# Side-chain replacements in a nanobody directed at TsaE

The surface covered by the modelled nanobody comprised a helical stretch and neighbouring loops of TsaE, a tRNA threonylcarbamoyladenosine biosynthesis protein from the bacterial candidate phyla. Binding was never measured; all structures and outcomes were computed.

Target sequence: MIPDFTMKRKTKNARETKALAKQILKNHPKHKIWLLYGDLGAGKTTFVKGLGRALGLRESQIKSPTFTFVVEFEPLIHYDLYRLDALDDLTLELLNEHLATGKRVVIEWPEKIERHLTLPHLKIRFSHEGGDQRSIEIS

Starting nanobody: QVQLQESGGGLVQPGGSLRLSCAASGSIADFFYTGWYRQPPGKQREWVATIFGNGHMFYADSVKGRFAISRDNAKNTVYLQMNDLKPEDTAVYYCNAFGISSSSWGQGTQVTVSS

Here is the predicted structure of the unmutated complex.
């Protein structure tokens, strides 16, 4: 079991959520697959902006690809599976092509694909804590 | 449903080599990836190596440089060449294959590295 422990963090605002992404990247440099769980507005895309910045992207480049399901950058492939009711063959084929590159893949709303994923990965769960505060669990 | 059968395990001295085979009952060319996992005594199953349909190969750090995954689509077989074996490589080794319509695990083959 890869997640032998759960790390919990609380963040007070978007800046702290972005900074946490950089810290996790430093502490888990070999985990290429990041699964992001949580409701709408729970901080997932803000977190990806922090991750992208840590990897050399501009934050303005990073938006959740809700309509296209995926966007590819040089250091990072960003999926948003929110609109999928079921995992179709085309999406699964594309995901596996991206996994085969060895690039870092971050996936928002990963519930539909998690049972298909036997490769090492991080699970990161976001919850609202009232106002701008978030609770973030990493396993 | 594709069946997977591992073979080639056994007892070997430290520094020795083994080649594991994973024979599939059907075509492995249709899988997105195939790979090897191992379960050391008293520990959780851990990833070892993966080969994708496009031929790209990935390894756990603990085996990188010592193990080599490969496949032969004509024989529907995936291999794991294990060199410079160490006592910590002792485990049951499992083959896994994953595709659109099916996924499978083998039954496992025991590798024991001991003097």
């Amino acid at each position: 079991m890869i997640p032998d422990f759960t790390m919990k963090r609380k963040t007070k605002n978007a800046r702290e959520t972005k900074a946490l992404a950089k810290q996790i990247l430093k502490n888990h440099p070999k985990h290429k697959i990041w699964l992001l769980y949580g409701d709408l507005g729970a901080g997932k895309t803000t977190f990806v902006k922090g991750l992208g910045r840590a990897l050399g992207l501009r934050e303005s480049q990073i938006k959740s690809p809700t309509f296209t399901f995926v966007v590819e950058f040089e250091p990072l492939i960003h999926y948003d599976l929110y609109r999928l009711d079921a995992l179709d063959d085309l999406t699964l084929e594309l995901l596996n092509e991206h996994l085969a590159t060895g690039k870092r893949v971050v996936i928002e709303w990963p519930e539909k694909i998690e049972r298909h994923l036997t490769l090492p990965h991080l699970k990161i769960r976001f919850s609202h804590e009232g106002g701008d505060q978030r609770s973030i669990e990493i396993s | 449903q594709v069946q997977l059968q591992e073979s080639g395990g056994g007892l070997v001295q430290p520094g020795g080599s083994l080649r594991l085979s994973c024979a599939a009952s059907g075509s492995i060319a249709d899988f997105f990836y195939t790979g090897w996992y191992r379960q050391p005594p008293g520990k959780q199953r851990e990833w070892v190596a993966t080969i994708f349909g496009n031929g790209h190969m990935f390894y756990a750090d603990s085996v990188k440089g010592r193990f080599a995954i490969s496949r032969d689509n004509a024989k529907n077989t995936v291999y794991l060449q294990m060199n410079d074996l160490k006592p910590e490589d002792t485990a049951v080794y499992y083959c896994n294959a994953f595709g659109i319509s099916s996924s499978s695990w083998g039954q496992g083959t025991q590798v024991t590295v001991s003097s």

Numbering runs sequentially along each chain. Each mutant was built on and compared with the best design so far, called the template. The first template was the starting nanobody, which could not be placed reliably on TsaE.

## 1. Thr50Phe/Phe58Trp

For Thr50Phe/Phe58Trp, predicted binding was lower. Both replacements enlarged CDR2 side chains, but neither mutant nor template had a dependable pose, so contacts could not explain the decline.

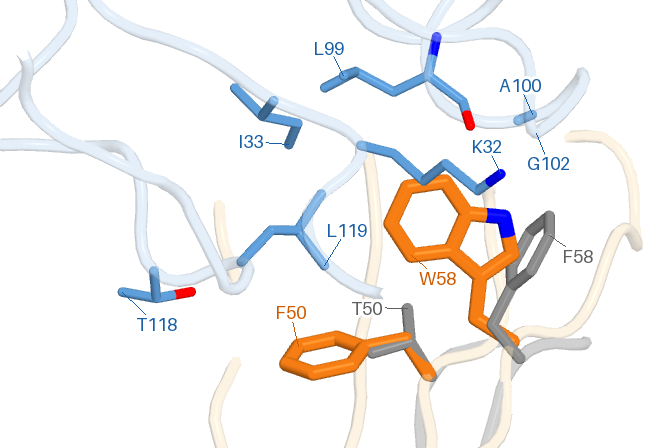
Thr50Phe/Phe58Trp near target Ala100, Gly102 and Leu119, with old side chains gray, new ones orange and target residues blue. Only one of the repeated predictions is pictured each time, with dashes for its possible hydrogen bonds; the description keeps to bonds found in a majority of the models.

## 2. Gly53Arg/Ile100Asn

Gly53Arg/Ile100Asn was predicted to be an improved binder and became the template. A defined pose emerged, with Arg53 in CDR2 forming a salt bridge to target Glu93 and Asn100 in CDR3 grazing target Asp89 and Leu92. A positive charge and a polar amide plausibly suited this acidic helix, although their contributions were not separated.

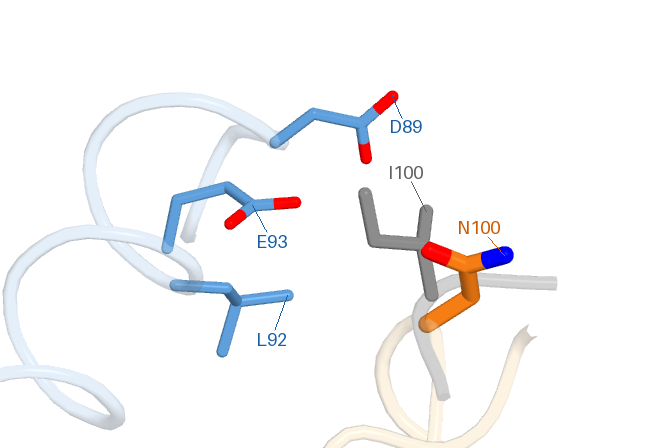
Ile100Asn beside target Asp89, Leu92 and Glu93.

## 3. Phe98Tyr/Ser103Val

Phe98Tyr/Ser103Val lost heavily in predicted binding. In the template's CDR3, Phe98 lay against target His116, and Ser103 skimmed target His116 and Thr118. The mutant had no reliable placement. Either the added hydroxyl or the branched, nonpolar valine may have fitted this loop poorly.

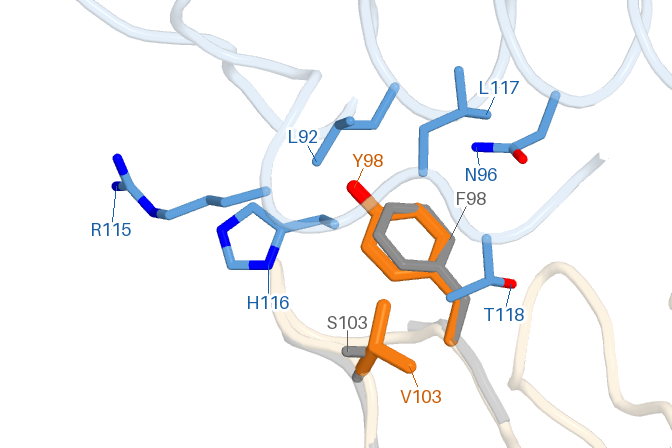
Phe98Tyr/Ser103Val laid onto the template's pose, near target His116 and Thr118.

## 4. Phe32Leu

For Phe32Leu, computed binding was far lower. Phe32 in CDR1 had rested on target Leu92, Glu93 and Asn96, and with leucine the pose became uncertain. Since both side chains are hydrophobic, the broad ring probably mattered for covering the helix.

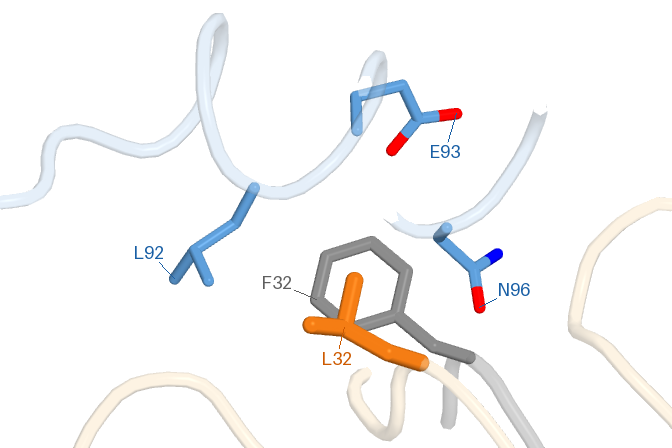
Phe32Leu beside target Leu92, Glu93 and Asn96.

## 5. Tyr33Asn

Tyr33Asn was modelled as a severely impaired binder. Tyr33 in CDR1 had hydrogen-bonded to the backbone of target Thr118 and leaned on target Leu119. The mutant gave no trustworthy complex. Asparagine can also form hydrogen bonds, but presumably lacked the reach and packing surface needed here.

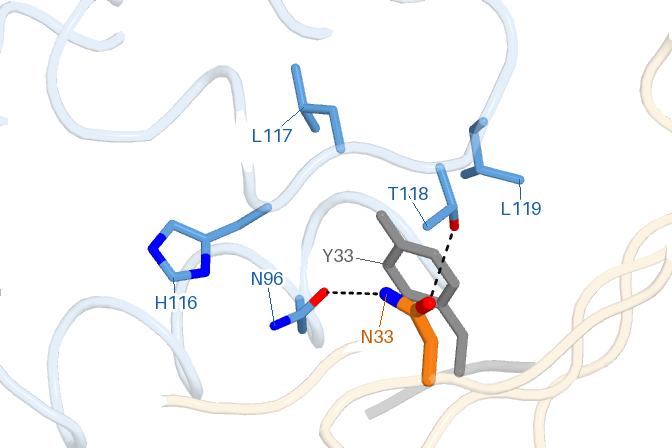
Tyr33Asn near target Thr118 and Leu119.

## 6. Phe52Ile/Phe98Tyr

Phe52Ile/Phe98Tyr lost by a wide margin in predicted binding. Phe52 in CDR2 had covered a hydrophobic patch of target Leu99, Ala100 and Leu119, while binder Phe98 met target His116. No convincing pose remained. Isoleucine may have covered the patch less fully, but Phe98Tyr, shared with mutant 3, could equally have been responsible.

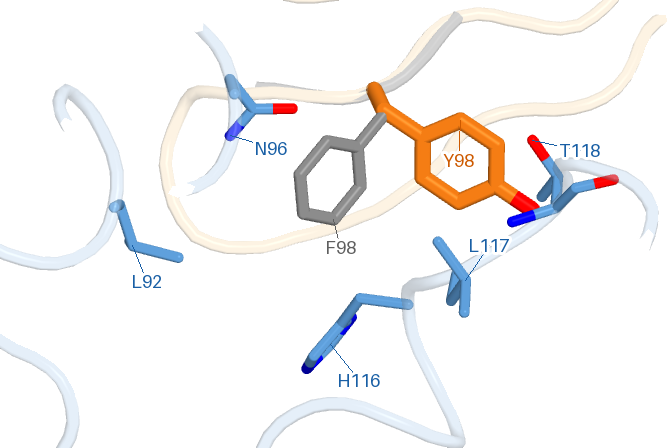
Phe98Tyr laid onto the template's pose, near target Leu92, Asn96 and His116.

## 7. His56Asn/Phe98Leu

For His56Asn/Phe98Leu, predicted binding was far higher, and both replacements were carried forward. Asn56 in CDR2 kept histidine's hydrogen bond to the backbone of target Ala100, and Leu98 kept the packing against target His116. A hydrogen bond from the backbone of binder Ser101 to that histidine disappeared. Smaller side chains may have made the same interactions more comfortably, but the contacts did not explain so large a gain, and neither replacement was tested alone.

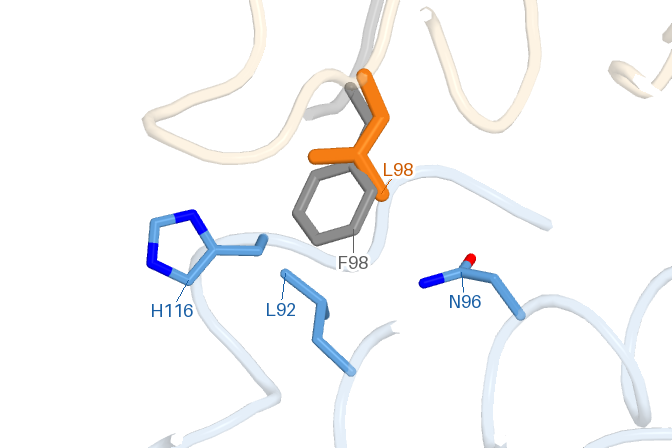
Phe98Leu beside target Leu92, Asn96 and His116.

## 8. Tyr33Trp/Ser103Tyr

The computed verdict on Tyr33Trp/Ser103Tyr was a greatly impaired binder. In the template, Tyr33 hydrogen-bonded to both backbone and side chain of target Thr118 and contacted target Leu119. Trp33 merely lay against Thr118, bonding instead to target Asn96 and the backbone of target His116. Binder residue 103 shifted its glancing contact from target Thr118 to Arg115.

Elsewhere, binder Trp47 and Asp61 gained contacts and Thr50 changed partners, while the binder's own Asn96 lost its hydrogen bond and packing with Thr118. The bulkier residues seemed to have disrupted the polar network around that threonine.

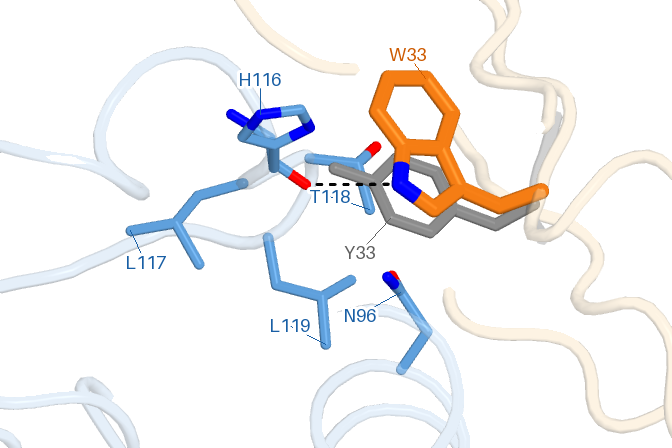
Tyr33Trp among target Asn96, His116, Thr118 and Leu119.

## 9. Ser103Asn

Ser103Asn won on predicted binding and became the template. Serine had only brushed target Thr118, whereas asparagine lightly touched target Arg115 as well. Binder Asn100 also gained a hydrogen bond to target Asp89, suggesting an indirect benefit through the positioning of CDR3.

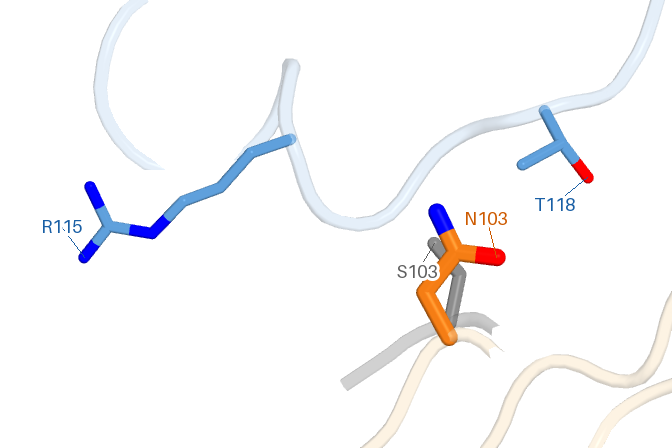
Ser103Asn near target Arg115 and Thr118.

## 10. Phe32Gln/Tyr33Leu

For Phe32Gln/Tyr33Leu, expected binding was far lower. The template's adjacent CDR1 rings had engaged the target helix at Leu92, Glu93 and Asn96 and the target loop at Thr118 and Leu119. The mutant could not be positioned with confidence. Glutamine offered less nonpolar surface and leucine no hydroxyl, so both anchors may have suffered.

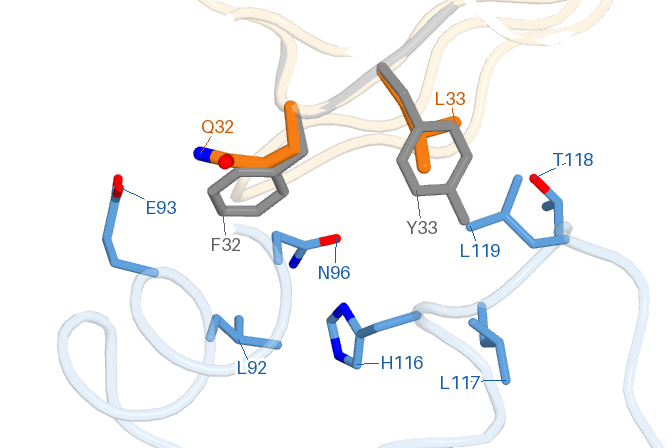
Phe32Gln/Tyr33Leu laid onto the template's pose, near target Leu92, Glu93, Thr118 and Leu119.

## 11. Phe32Leu

Phe32Leu, repeated on the current template, was predicted to be an impaired binder. Leucine retained the ring's contacts with target Glu93 and Asn96 but missed Leu92, and binder Asn100 lost its bond to target Asp89. The penalty was milder than in mutant 4, perhaps because the intervening replacements helped hold the pose.

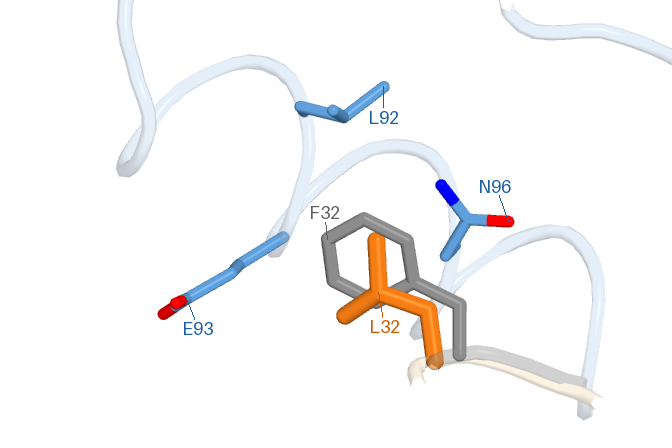
Phe32Leu near target Leu92, Glu93 and Asn96.

## 12. Thr50Phe/Asn56Ile

Thr50Phe/Asn56Ile lost ground in modelled binding. Binder Thr50 had sat against target Leu119, and Asn56 had bonded to the backbone of target Ala100. The mutant adopted a different pose, with Phe50 on target Leu90 and Ile56 just reaching target Glu97. Added bulk at position 50, also present in mutant 1, or isoleucine's lack of a hydrogen-bonding side chain may have displaced it.

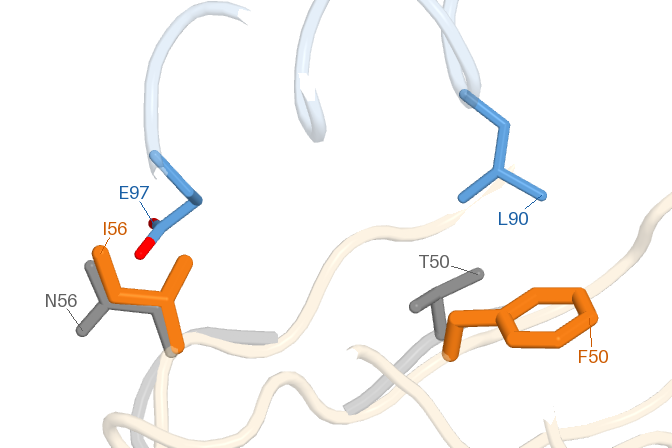
Thr50Phe/Asn56Ile near target Leu90 and Glu97, with the template laid onto the new pose.

## 13. Asn54Arg/Phe58Leu

For Asn54Arg/Phe58Leu, predicted binding was lower. In CDR2, Arg54 exchanged asparagine's marginal contact with target Ala100 for a salt bridge to target Glu97. Phe58 had spanned target Ala100 and Gly102, whereas Leu58 reached only Gly102. Binder Asn56 now contacted Ala100 without its hydrogen bond, and binder Trp47 met target Leu119. The new interactions apparently did not offset the losses.

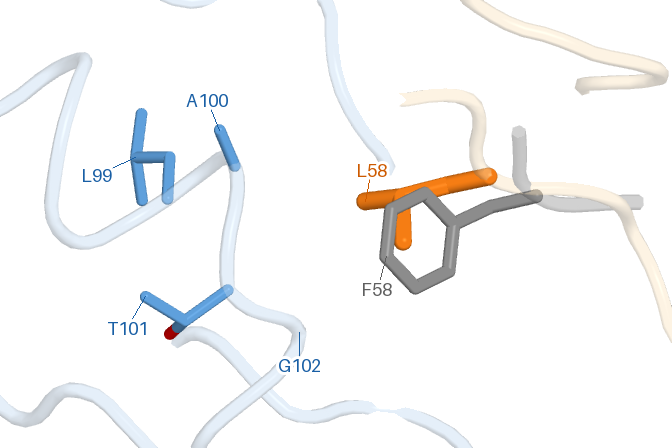
Phe58Leu beside target Ala100, Thr101 and Gly102.

## 14. Phe58Leu

Phe58Leu alone was computed to be an impaired binder. Leucine again kept target Gly102 and lost Ala100. Binder Tyr33, Trp47 and Asn56 gained packing, but the salt bridge from Arg53 to target Glu93 was lost. The ring therefore seemed to help seat CDR2 as a whole.

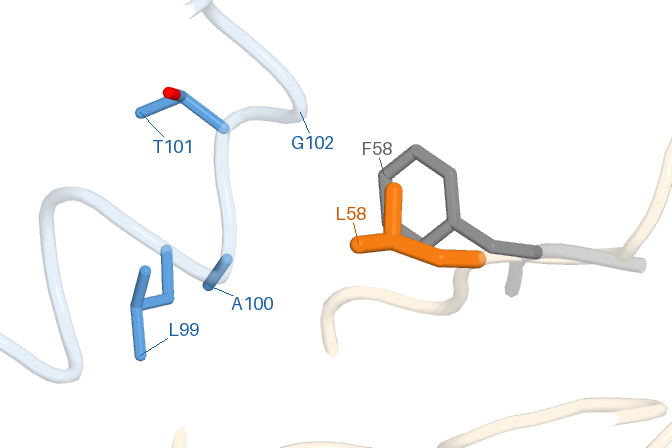
Phe58Leu near target Leu99 through Gly102.

## 15. Phe32Leu/Asn54Arg

Phe32Leu/Asn54Arg fell far behind in predicted binding. Binder Phe32 had covered target Leu92, Glu93 and Asn96, and Asn54 had scarcely reached target Ala100. The mutant had no dependable pose. Because Phe32Leu alone cost less on this template, Arg54 appeared to add harm in this combination, for reasons the contacts did not reveal.

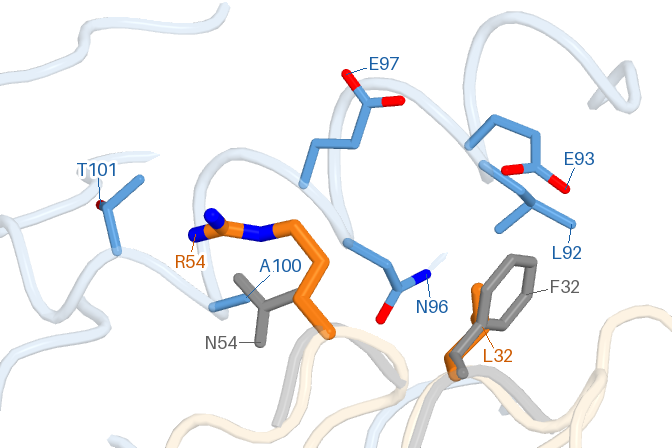
Phe32Leu/Asn54Arg laid onto the template's pose, near target Leu92, Glu93, Glu97 and Ala100.

## 16. Phe52Leu

For Phe52Leu, modelled binding was far lower. Without the ring that had covered target Leu99, Ala100 and Leu119, the nanobody's placement became unreliable. This isolated replacement, consistent with the isoleucine in mutant 6, suggested that a smaller aliphatic side chain could not fill the patch.

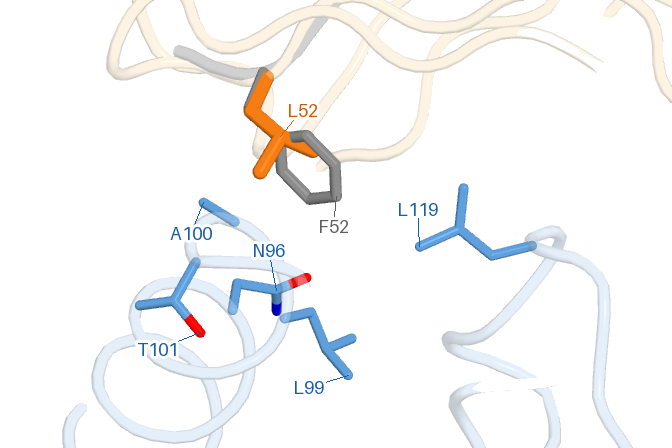
Phe52Leu laid onto the template's pose, near target Leu99, Ala100 and Leu119.

## Final design and target preferences

The best design was mutant 9, carrying Gly53Arg/His56Asn/Phe98Leu/Ile100Asn/Ser103Asn. It had a confidently modelled interface and was predicted to bind far better than the starting nanobody.

Final sequence: QVQLQESGGGLVQPGGSLRLSCAASGSIADFFYTGWYRQPPGKQREWVATIFRNGNMFYADSVKGRFAISRDNAKNTVYLQMNDLKPEDTAVYYCNALGNSSNSWGQGTQVTVSS

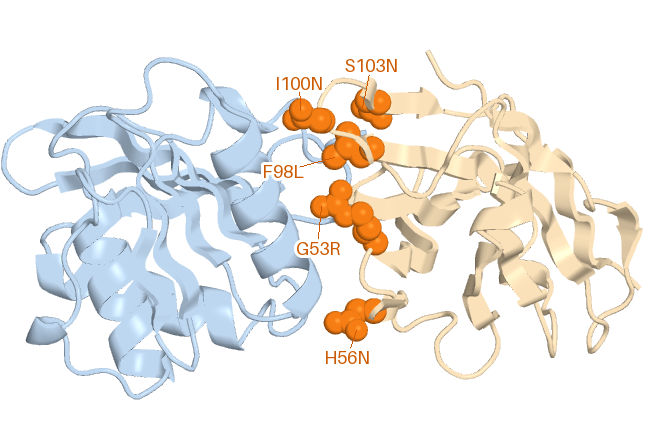
The final complex, with TsaE pale blue, the nanobody pale orange and side chains differing from the start as orange spheres.

The predictions favored a binder with an aromatic core: Phe32 on the target helix, Phe52 on target Leu99, Ala100 and Leu119, and Phe58 across target Ala100 and Gly102. Target Thr118 was a hydrogen-bonding hub for binder Tyr33, Asn96 and framework Tyr37, with framework Trp47 and Trp105 packed along the same loop. Of the residues in this hub and framework packing, only Tyr33 was varied.

Around that core, the predictions favored binder Arg53 and Asn100 facing target Glu93 and Asp89, Asn56 bonding to the target backbone, Leu98 against target His116, and a compact amide at position 103. Only the last of these gains was isolated. They disfavored aliphatic substitutes for the core phenylalanines, replacing Tyr33, and the combinations containing Phe50, Arg54 or Tyr98, even when a new salt bridge formed.